# Shaping a minibinder against a BrnT family toxin

The target was a bacterial BrnT family toxin.

Target sequence: MKIECNPAKDKINQKKHGISLAAAAGMDWSRATIIQDERYDYGEDRYWVVDYIDNGKRLYILACTMQGQIIRAISLRKANKREVKRYGKQD

Starting minibinder: NPLSPSDQSLRSLLLIAFPYIVARAYEEIARRRGLSRREKRREIFRRARSRLYRRVRYGPARGRLRRVLSDRPIKRVVDRTVDELEREDRRRQ

The predicted pose of the binder on its target:
């Protein structure tokens, strides 16, 4: 499995959120929640992958698209309070 | 494949996640007593499939998910992943 990170987008993500897009490699896919993002017409299919990273306790949201079998990372950020309430895992 | 490009995109993402979902189900079931190997594999399949369909929230209808990833390809991934995990467990013993 490969996650592709555009260097320019990674710089923006680090400046805006303090997190490298490369951190998405630490997501636990066995616990991921996948949301197809249909709020806008992006001209491509976009997803949120909501999950914990590196066995941590904080929930993150990866915005991404698919390019064949490669995940193209768009942004990565901590989930806010409403998102934790909505998507947080009890299991 | 007759899937639309959008359906193919979702299928690709689900196929990335699904072996990990299978591996977790394997870890939960493989060491249970009182079940045959065949019974364990059947329970791993049922649990992994249920989790796969539950992990997609907001957007896709139930019919779409079954079209995107039906039981036949799901079973193929379960069998391949469980075969690999069983081999790994044997190597560690």
């Amino acid at each position: 499995m490969k996650i592709e990170c555009n260097p320019a987008k990674d710089k923006i993500n680090q400046k805006k959120h303090g997190i490298s897009l490369a951190a998405a490699a630490g997501m636990d896919w066995s616990r991921a929640t996948i949301i197809q993002d249909e709020r806008y017409d992006y001209g491509e299919d976009r997803y949120w992958v909501v999950d914990y990273i590196d066995n941590g306790k904080r929930l993150y949201i990866l915005a991404c698209t698919m390019q064949g079998q490669i995940i193209r990372a768009i942004s990565l950020r901590k989930a806010n309070k409403r998102e934790v309430k909505r998507y947080g895992k009890q299991d | 494949n007759p899937l639309s490009p959008s359906d193919q995109s979702l299928r690709s993402l689900l196929l990335i996640a699904f072996p990990y979902i299978v591996a977790r189900a394997y870890e939960e079931i493989a060491r249970r007593r009182g079940l045959s190997r065949r019974e364990k594999r059947r329970e791993i399949f049922r649990r992994a499939r249920s989790r796969l369909y539950r992990r997609v929230r907001y957007g896709p209808a139930r019919g779409r998910l079954r079209r995107v990833l039906s039981d036949r390809p799901i079973k193929r991934v379960v069998d391949r992943t469980v075969d690999e995990l069983e081999r790994e467990d044997r190597r560690r013993q």

All structures and binding outcomes here are computer predictions, not measurements.

## The target's Ser30 loop and Ile34 strand

When the binder carried Ser6Ala + Arg24Tyr + Arg54Glu + Arg64Lys, its predicted affinity fell steeply, leaving the starting design as the current lead. Position 6 in helix 1 lost its hydrogen bond to target Asp45, and position 64 in helix 3 lost its bond to target Gln36. Tyr24 still met target Ser30 but no longer Arg31, while position 54 was scarcely involved. No single replacement could be blamed.

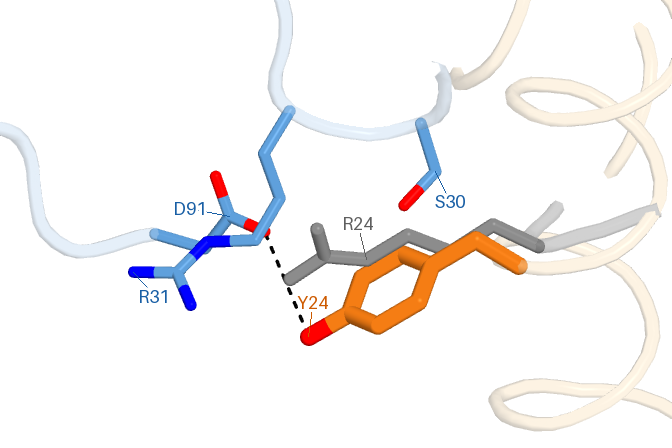
Arg24Tyr near target Ser30, Arg31 and Asp91, with the old side chain gray, the new one orange and target residues blue. In every panel, a dashed line is a polar contact in that particular model; the text goes by what most predictions agree on, which may be fewer bonds.

Following Val56Thr, the target was predicted to be bound better, and this candidate became the current lead. Both side chains, in helix 2, only grazed target Ile34. However, binder Arg57 gained a backbone hydrogen bond with target Gln36, while binder Arg55 loosened from target Arg31 and Ala32. The benefit may therefore have come from a backbone adjustment.

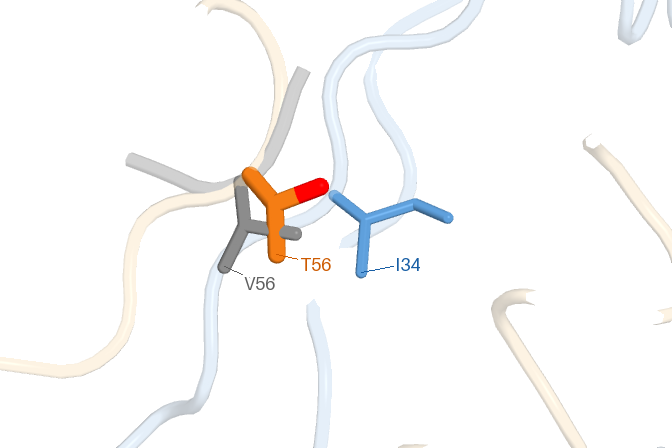
Val56Thr beside target Ile34.

The Ser6Ala + Arg24Gln + Arg51Lys + Arg57Val candidate lost much of its predicted affinity. Val57 preserved arginine's contacts along the target strand, and Lys51 remained peripheral. The damage plausibly lay in helix 1, where Ala6 could not bond to target Asp45, Gln24 left target Arg31, and binder Ile21 slipped off target Ser30.

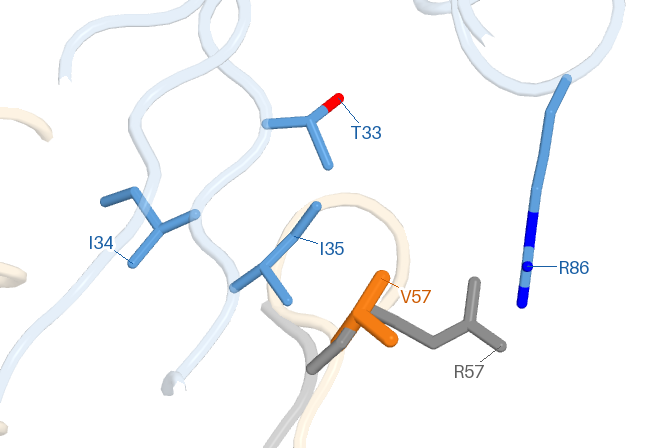
Arg57Val near target Thr33, Ile34, Ile35 and Arg86.

Set against the current lead, Arg57Phe was essentially indistinguishable in predicted binding and was not adopted. The ring lay against target Thr33 and Ile35, and the backbone bonds to target Ile34 and Gln36 survived. Removing the positive charge near target Arg86 brought no evident benefit.

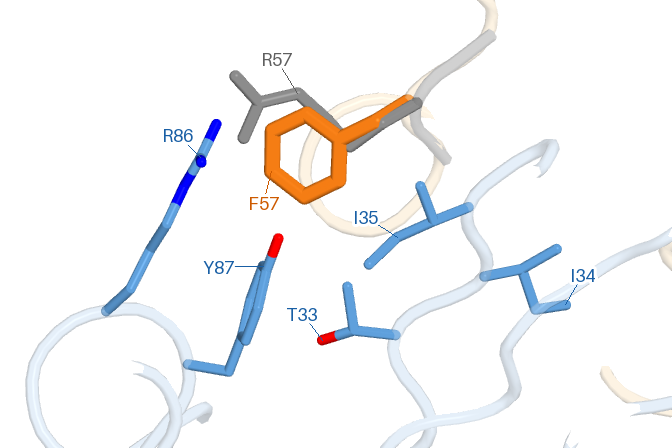
Arg57Phe near target Thr33, Ile34, Ile35, Arg86 and Tyr87.

In this binder, Ile21Ala sharply reduced predicted binding. Alanine could not reach target Ser30, on which isoleucine had rested. Binder Arg24 also lost its packing on that loop, and binder Arg57 its backbone bond to target Ile34. Despite new bonds elsewhere, the bulk of Ile21 seemed necessary to seat helix 1.

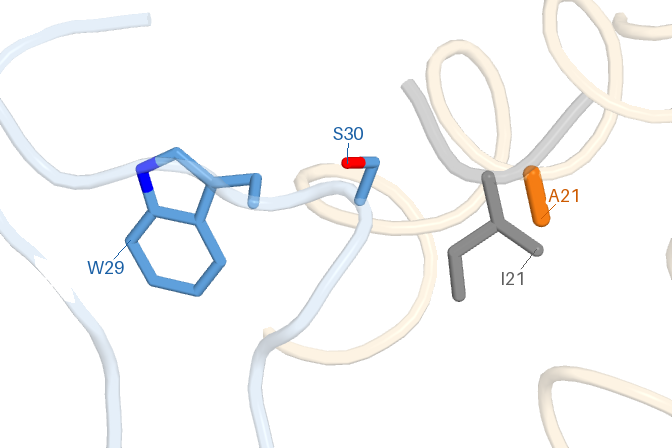
Ile21Ala beside target Trp29 and Ser30.

With Arg64Ala, predicted affinity held steady, and the current lead stayed. The hydrogen bond from helix 3 to target Gln36 disappeared, but binder Tyr58 settled against that residue. The bond was apparently dispensable or compensated.

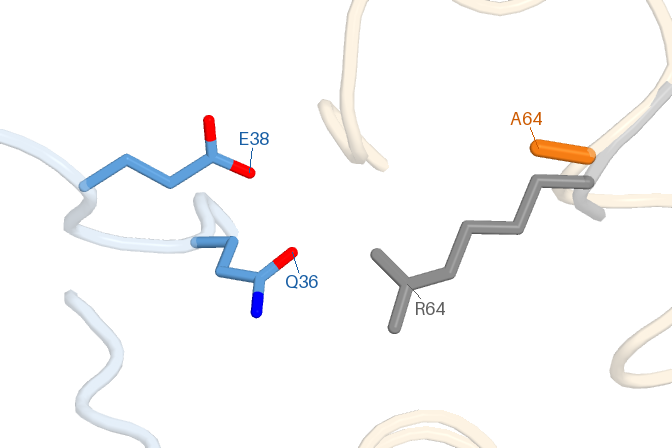
Arg64Ala near target Gln36 and Glu38.

## Helix 1 along the target's surface

Following Ser9Ala + Ser12Pro + Arg51Gln + Arg57Gly, the target was predicted to be bound far worse, and no reliable arrangement of the complex emerged. Binder Ser9 and Ser12 had hydrogen-bonded to target Tyr47 and Gln69, respectively. Besides removing those hydroxyls, the replacements put proline in helix 1 and glycine in helix 2, either of which can destabilize a helix.

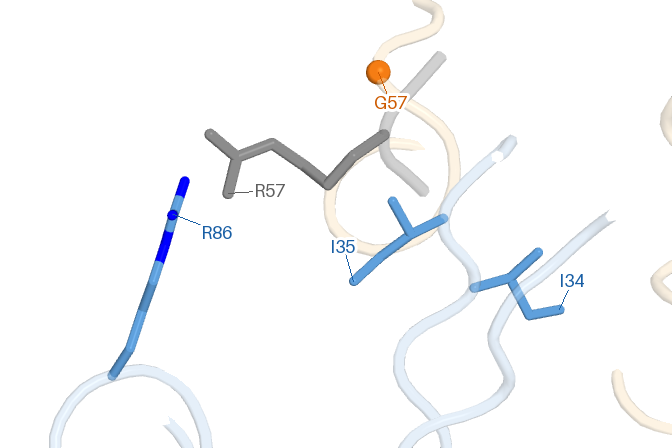
Arg57Gly, overlaid on the current lead's pose, near target Ile34, Ile35 and Arg86.

The Ser9Ala + Ser12Gly + Tyr20Phe + Val68Leu candidate lost predicted affinity heavily, and its placement was uncertain. Both serine hydroxyls were again absent, a possible shared cause. Phe20 retained a ring where tyrosine had covered target Met1, Trp29 and Ser30, and binder Val68 had made no stable contact.

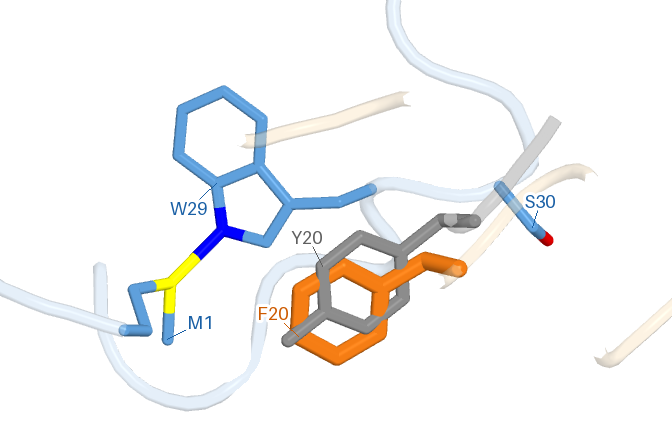
Tyr20Phe near target Met1, Trp29 and Ser30.

Compared with the current lead, Leu13Met + Ile21Thr + Arg55Gln + Arg57Phe was greatly inferior in predicted binding. Met13 lost leucine's contact with target Trp29, and Thr21 only brushed the Ser30 loop. Gln55 bonded to that loop's backbone but gave up target Asp91, while Phe57 lost the backbone pairing it had kept on its own. The added polar bonds apparently could not offset these losses.

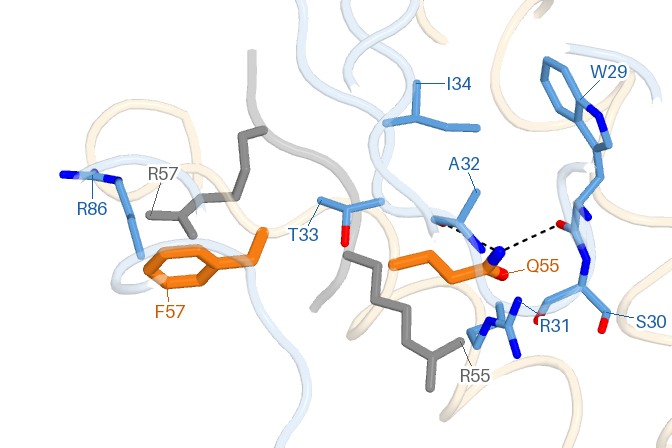
Arg55Gln + Arg57Phe near target Trp29 through Ile34 and Arg86.

Together, Ser9Arg + Tyr20Ala + Ala61Ile + Ile74Gln boosted predicted binding, and this candidate became the current lead. Arg9 traded serine's bond to target Tyr47 for a salt bridge with Asp45 and packing against Met66. In helix 3, Ile61 reached target Ile34, Ile35, Gln36 and Tyr47, where alanine had made no stable contact. Ala20 still met target Trp29 and Ser30, Gln74 in helix 4 stayed clear, and binder Arg57 lost its backbone pairing. The charge pair and the extra nonpolar packing were both plausible contributors, but neither was tested alone.

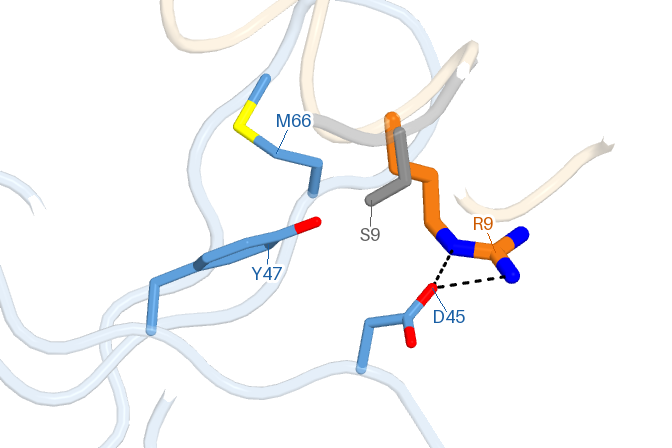
Ser9Arg near target Asp45, Tyr47 and Met66.

## Binder positions 13 and 55 and their surroundings

When the binder carried Ile21Arg + Arg51Lys + Arg55Ala + Arg57Tyr, predicted affinity plunged, with no dependable docking. Binder Arg55 had linked the target's Ser30 backbone to a salt bridge with Asp91, which alanine could not do. The replacements also put a charge at the Ile21 packing site and removed Arg57, by then bonded to target Gln90.

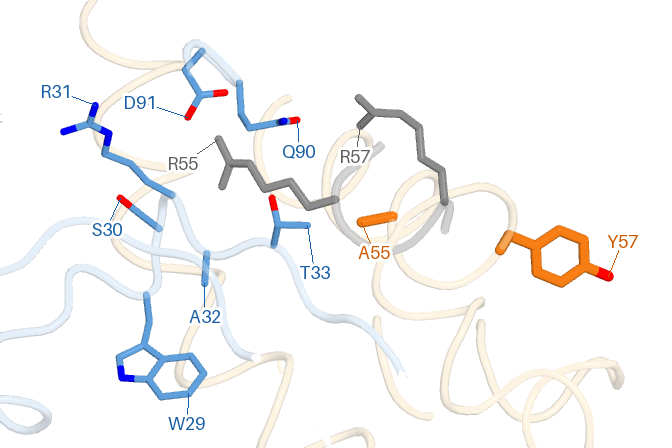
Arg55Ala + Arg57Tyr, overlaid on the current lead's pose, near target Trp29 through Thr33, Gln90 and Asp91.

Following Leu13Tyr, the target was predicted to be bound much worse, and the binder could not be placed reliably. Leucine had projected from helix 1 into a hydrophobic patch formed by target Trp29, Ile34, Tyr47, Met66 and Ile71. A larger, rigid ring with a polar tip probably did not fit there.

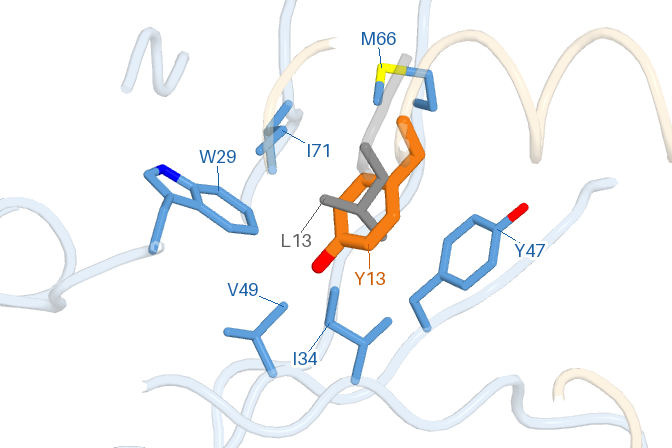
Leu13Tyr among target Trp29, Ile34, Tyr47, Val49, Met66 and Ile71.

The Arg9Gly + Ile16Met + Arg55Asp + Pro60Gln candidate suffered a large loss of predicted affinity. Gly9 surrendered the salt bridge to target Asp45, Met16 left target Ile71, and Gln60 left target Gln36. Asp55 found a new partner in target Lys89 but lost Asp91 and the Ser30 loop. That new salt bridge was apparently insufficient compensation.

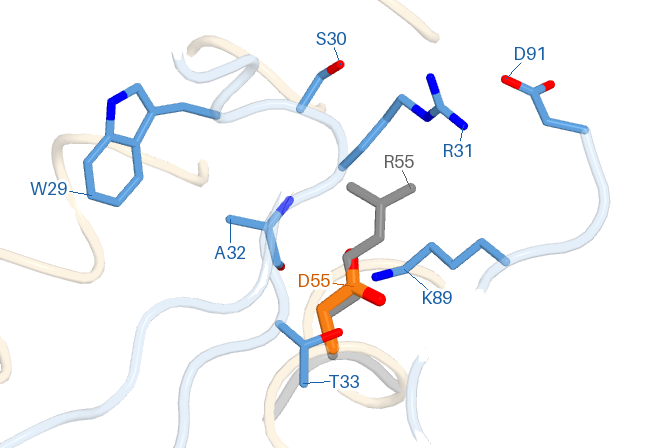
Arg55Asp near target Trp29 through Thr33, Lys89 and Asp91.

Set against the current lead, Leu10Val + Ser12Val + Arg55Trp + Arg57Tyr was far inferior in predicted binding and had no trustworthy pose. Binder Leu10 had rested on target Tyr47, and Ser12 had bonded to the backbone of target Gly68. Valine lacks both leucine's reach and serine's hydroxyl, and it favors helices poorly. Trp55 could not supply arginine's salt bridge either.

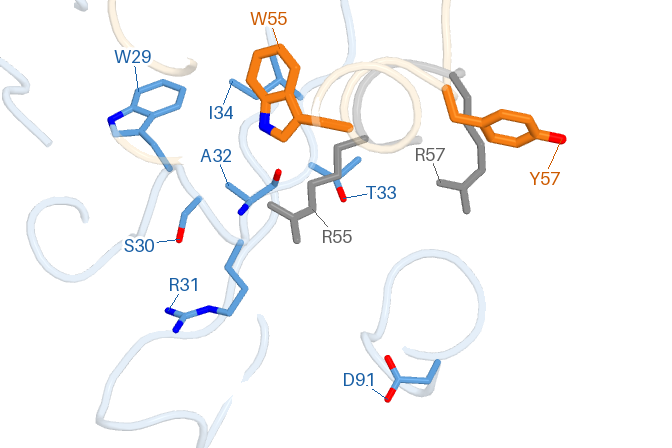
Arg55Trp + Arg57Tyr near target Trp29 through Ile34 and Asp91.

In this binder, Arg9Gln + Leu13Met + Ile16Glu + Arg55Asp drastically reduced predicted binding, leaving the complex's geometry unresolved. The arginines that had paired with target Asp45 and Asp91 were gone. Glu16 also introduced a charge where isoleucine had lain against target Met1, Trp29 and Ile71, probably a costly mismatch.

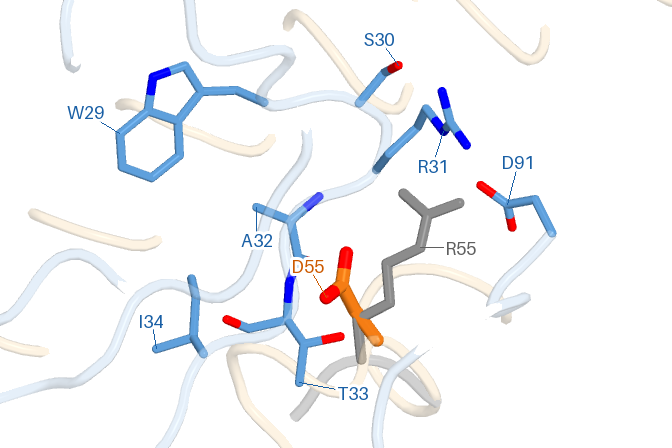
Arg55Asp, overlaid on the current lead's pose, near target Trp29 through Ile34 and Asp91.

## Around target Trp29 and Arg86

With Ser12Leu + Ile16Leu + Ala20His + Tyr58Val, predicted affinity fell, though less steeply. Leu12 could not bond to target Gly68, Leu16 shifted from target Trp29 toward Met66, and His20 matched alanine's contacts. In the loop after helix 2, Val58 lost tyrosine's broad hold on target Thr33, Ile35, Arg86 and Tyr87, a likely part of the cost.

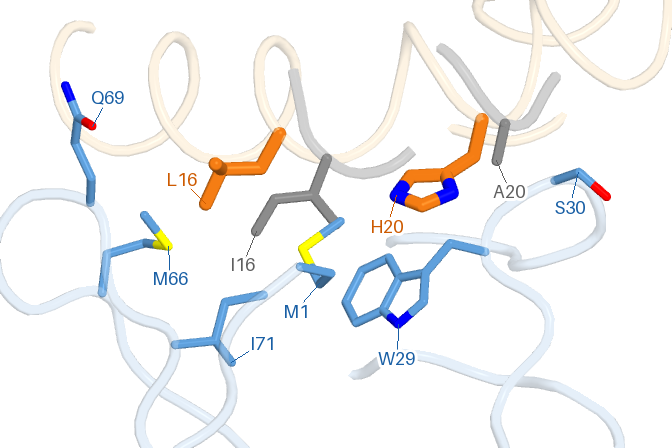
Ile16Leu + Ala20His near target Met1, Trp29, Ser30, Met66, Gln69 and Ile71.

Following Leu13Asn + Ile16Pro + Arg24Glu + Arg51Lys, the target was predicted to be bound far worse, without a credible binding mode. Asn13 offered a polar group to the hydrophobic patch, and Pro16 probably disturbed helix 1. Glu24 reversed the charge of an arginine that had paired with target Asp28.

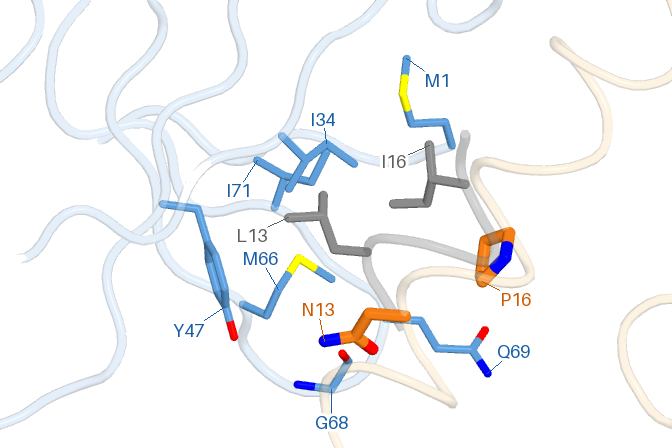
Leu13Asn + Ile16Pro, overlaid on the current lead's pose, near target Met1, Ile34, Tyr47, Met66, Gly68, Gln69 and Ile71.

The Gln8Arg + Ile21Ala + Arg57Gly + Asp79Asn candidate lost a great deal of predicted affinity. Binder positions 8 and 79 stayed out of the interface. Ala21 hardly reached target Ser30, Gly57 lost the bond to target Gln90, and binder Tyr58 withdrew from target Arg86. The result agreed with the earlier cost of Ile21Ala alone, although glycine may have added to it.

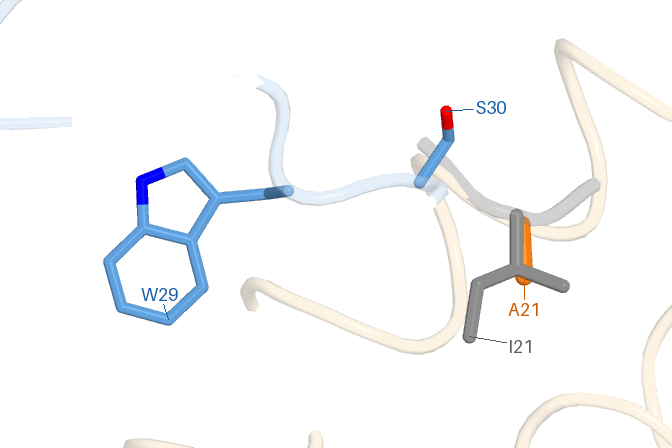
Ile21Ala next to target Trp29 and Ser30.

## The whole interface

The best design carried Val56Thr and Ser9Arg + Tyr20Ala + Ala61Ile + Ile74Gln. It was predicted to bind better than the starting design, with a confidently modelled interface.

Final minibinder: NPLSPSDQRLRSLLLIAFPAIVARAYEEIARRRGLSRREKRREIFRRARSRLYRRTRYGPIRGRLRRVLSDRPQKRVVDRTVDELEREDRRRQ

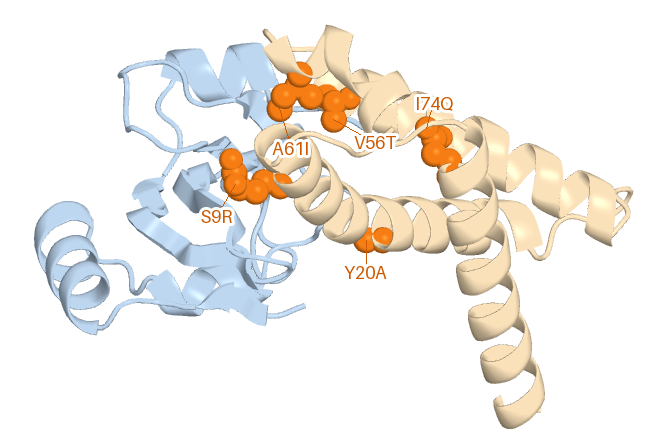
The final complex, with the target pale blue, the binder pale orange and side chains that differ from the start as orange spheres.

The predictions favored a core of aliphatic binder side chains: Leu13 in the target's hydrophobic patch, Ile16 beside it, Ile21 against target Ser30, and Ile61 across the target's Ile34 strand. Around that core, they favored binder Arg9, Arg24 and Arg55 facing target Asp45, Asp28 and Asp91, respectively, serines at positions 6 and 12 for hydrogen bonding, and Tyr58 against target Arg86 and Tyr87.

Support was clearest for Leu13, Ile21 and Thr56, whose positions were tested singly; the other preferences were inferred from combined replacements. Position 20 did not need a ring in the final design, and an earlier lead tolerated Phe57 or Ala64. The predictions argued against tyrosine at position 13 and alanine at 21. More tentatively, they disfavored polar residues in the core, acidic residues at 24 or 55, and proline or glycine within the contacting stretches of helices 1 and 2.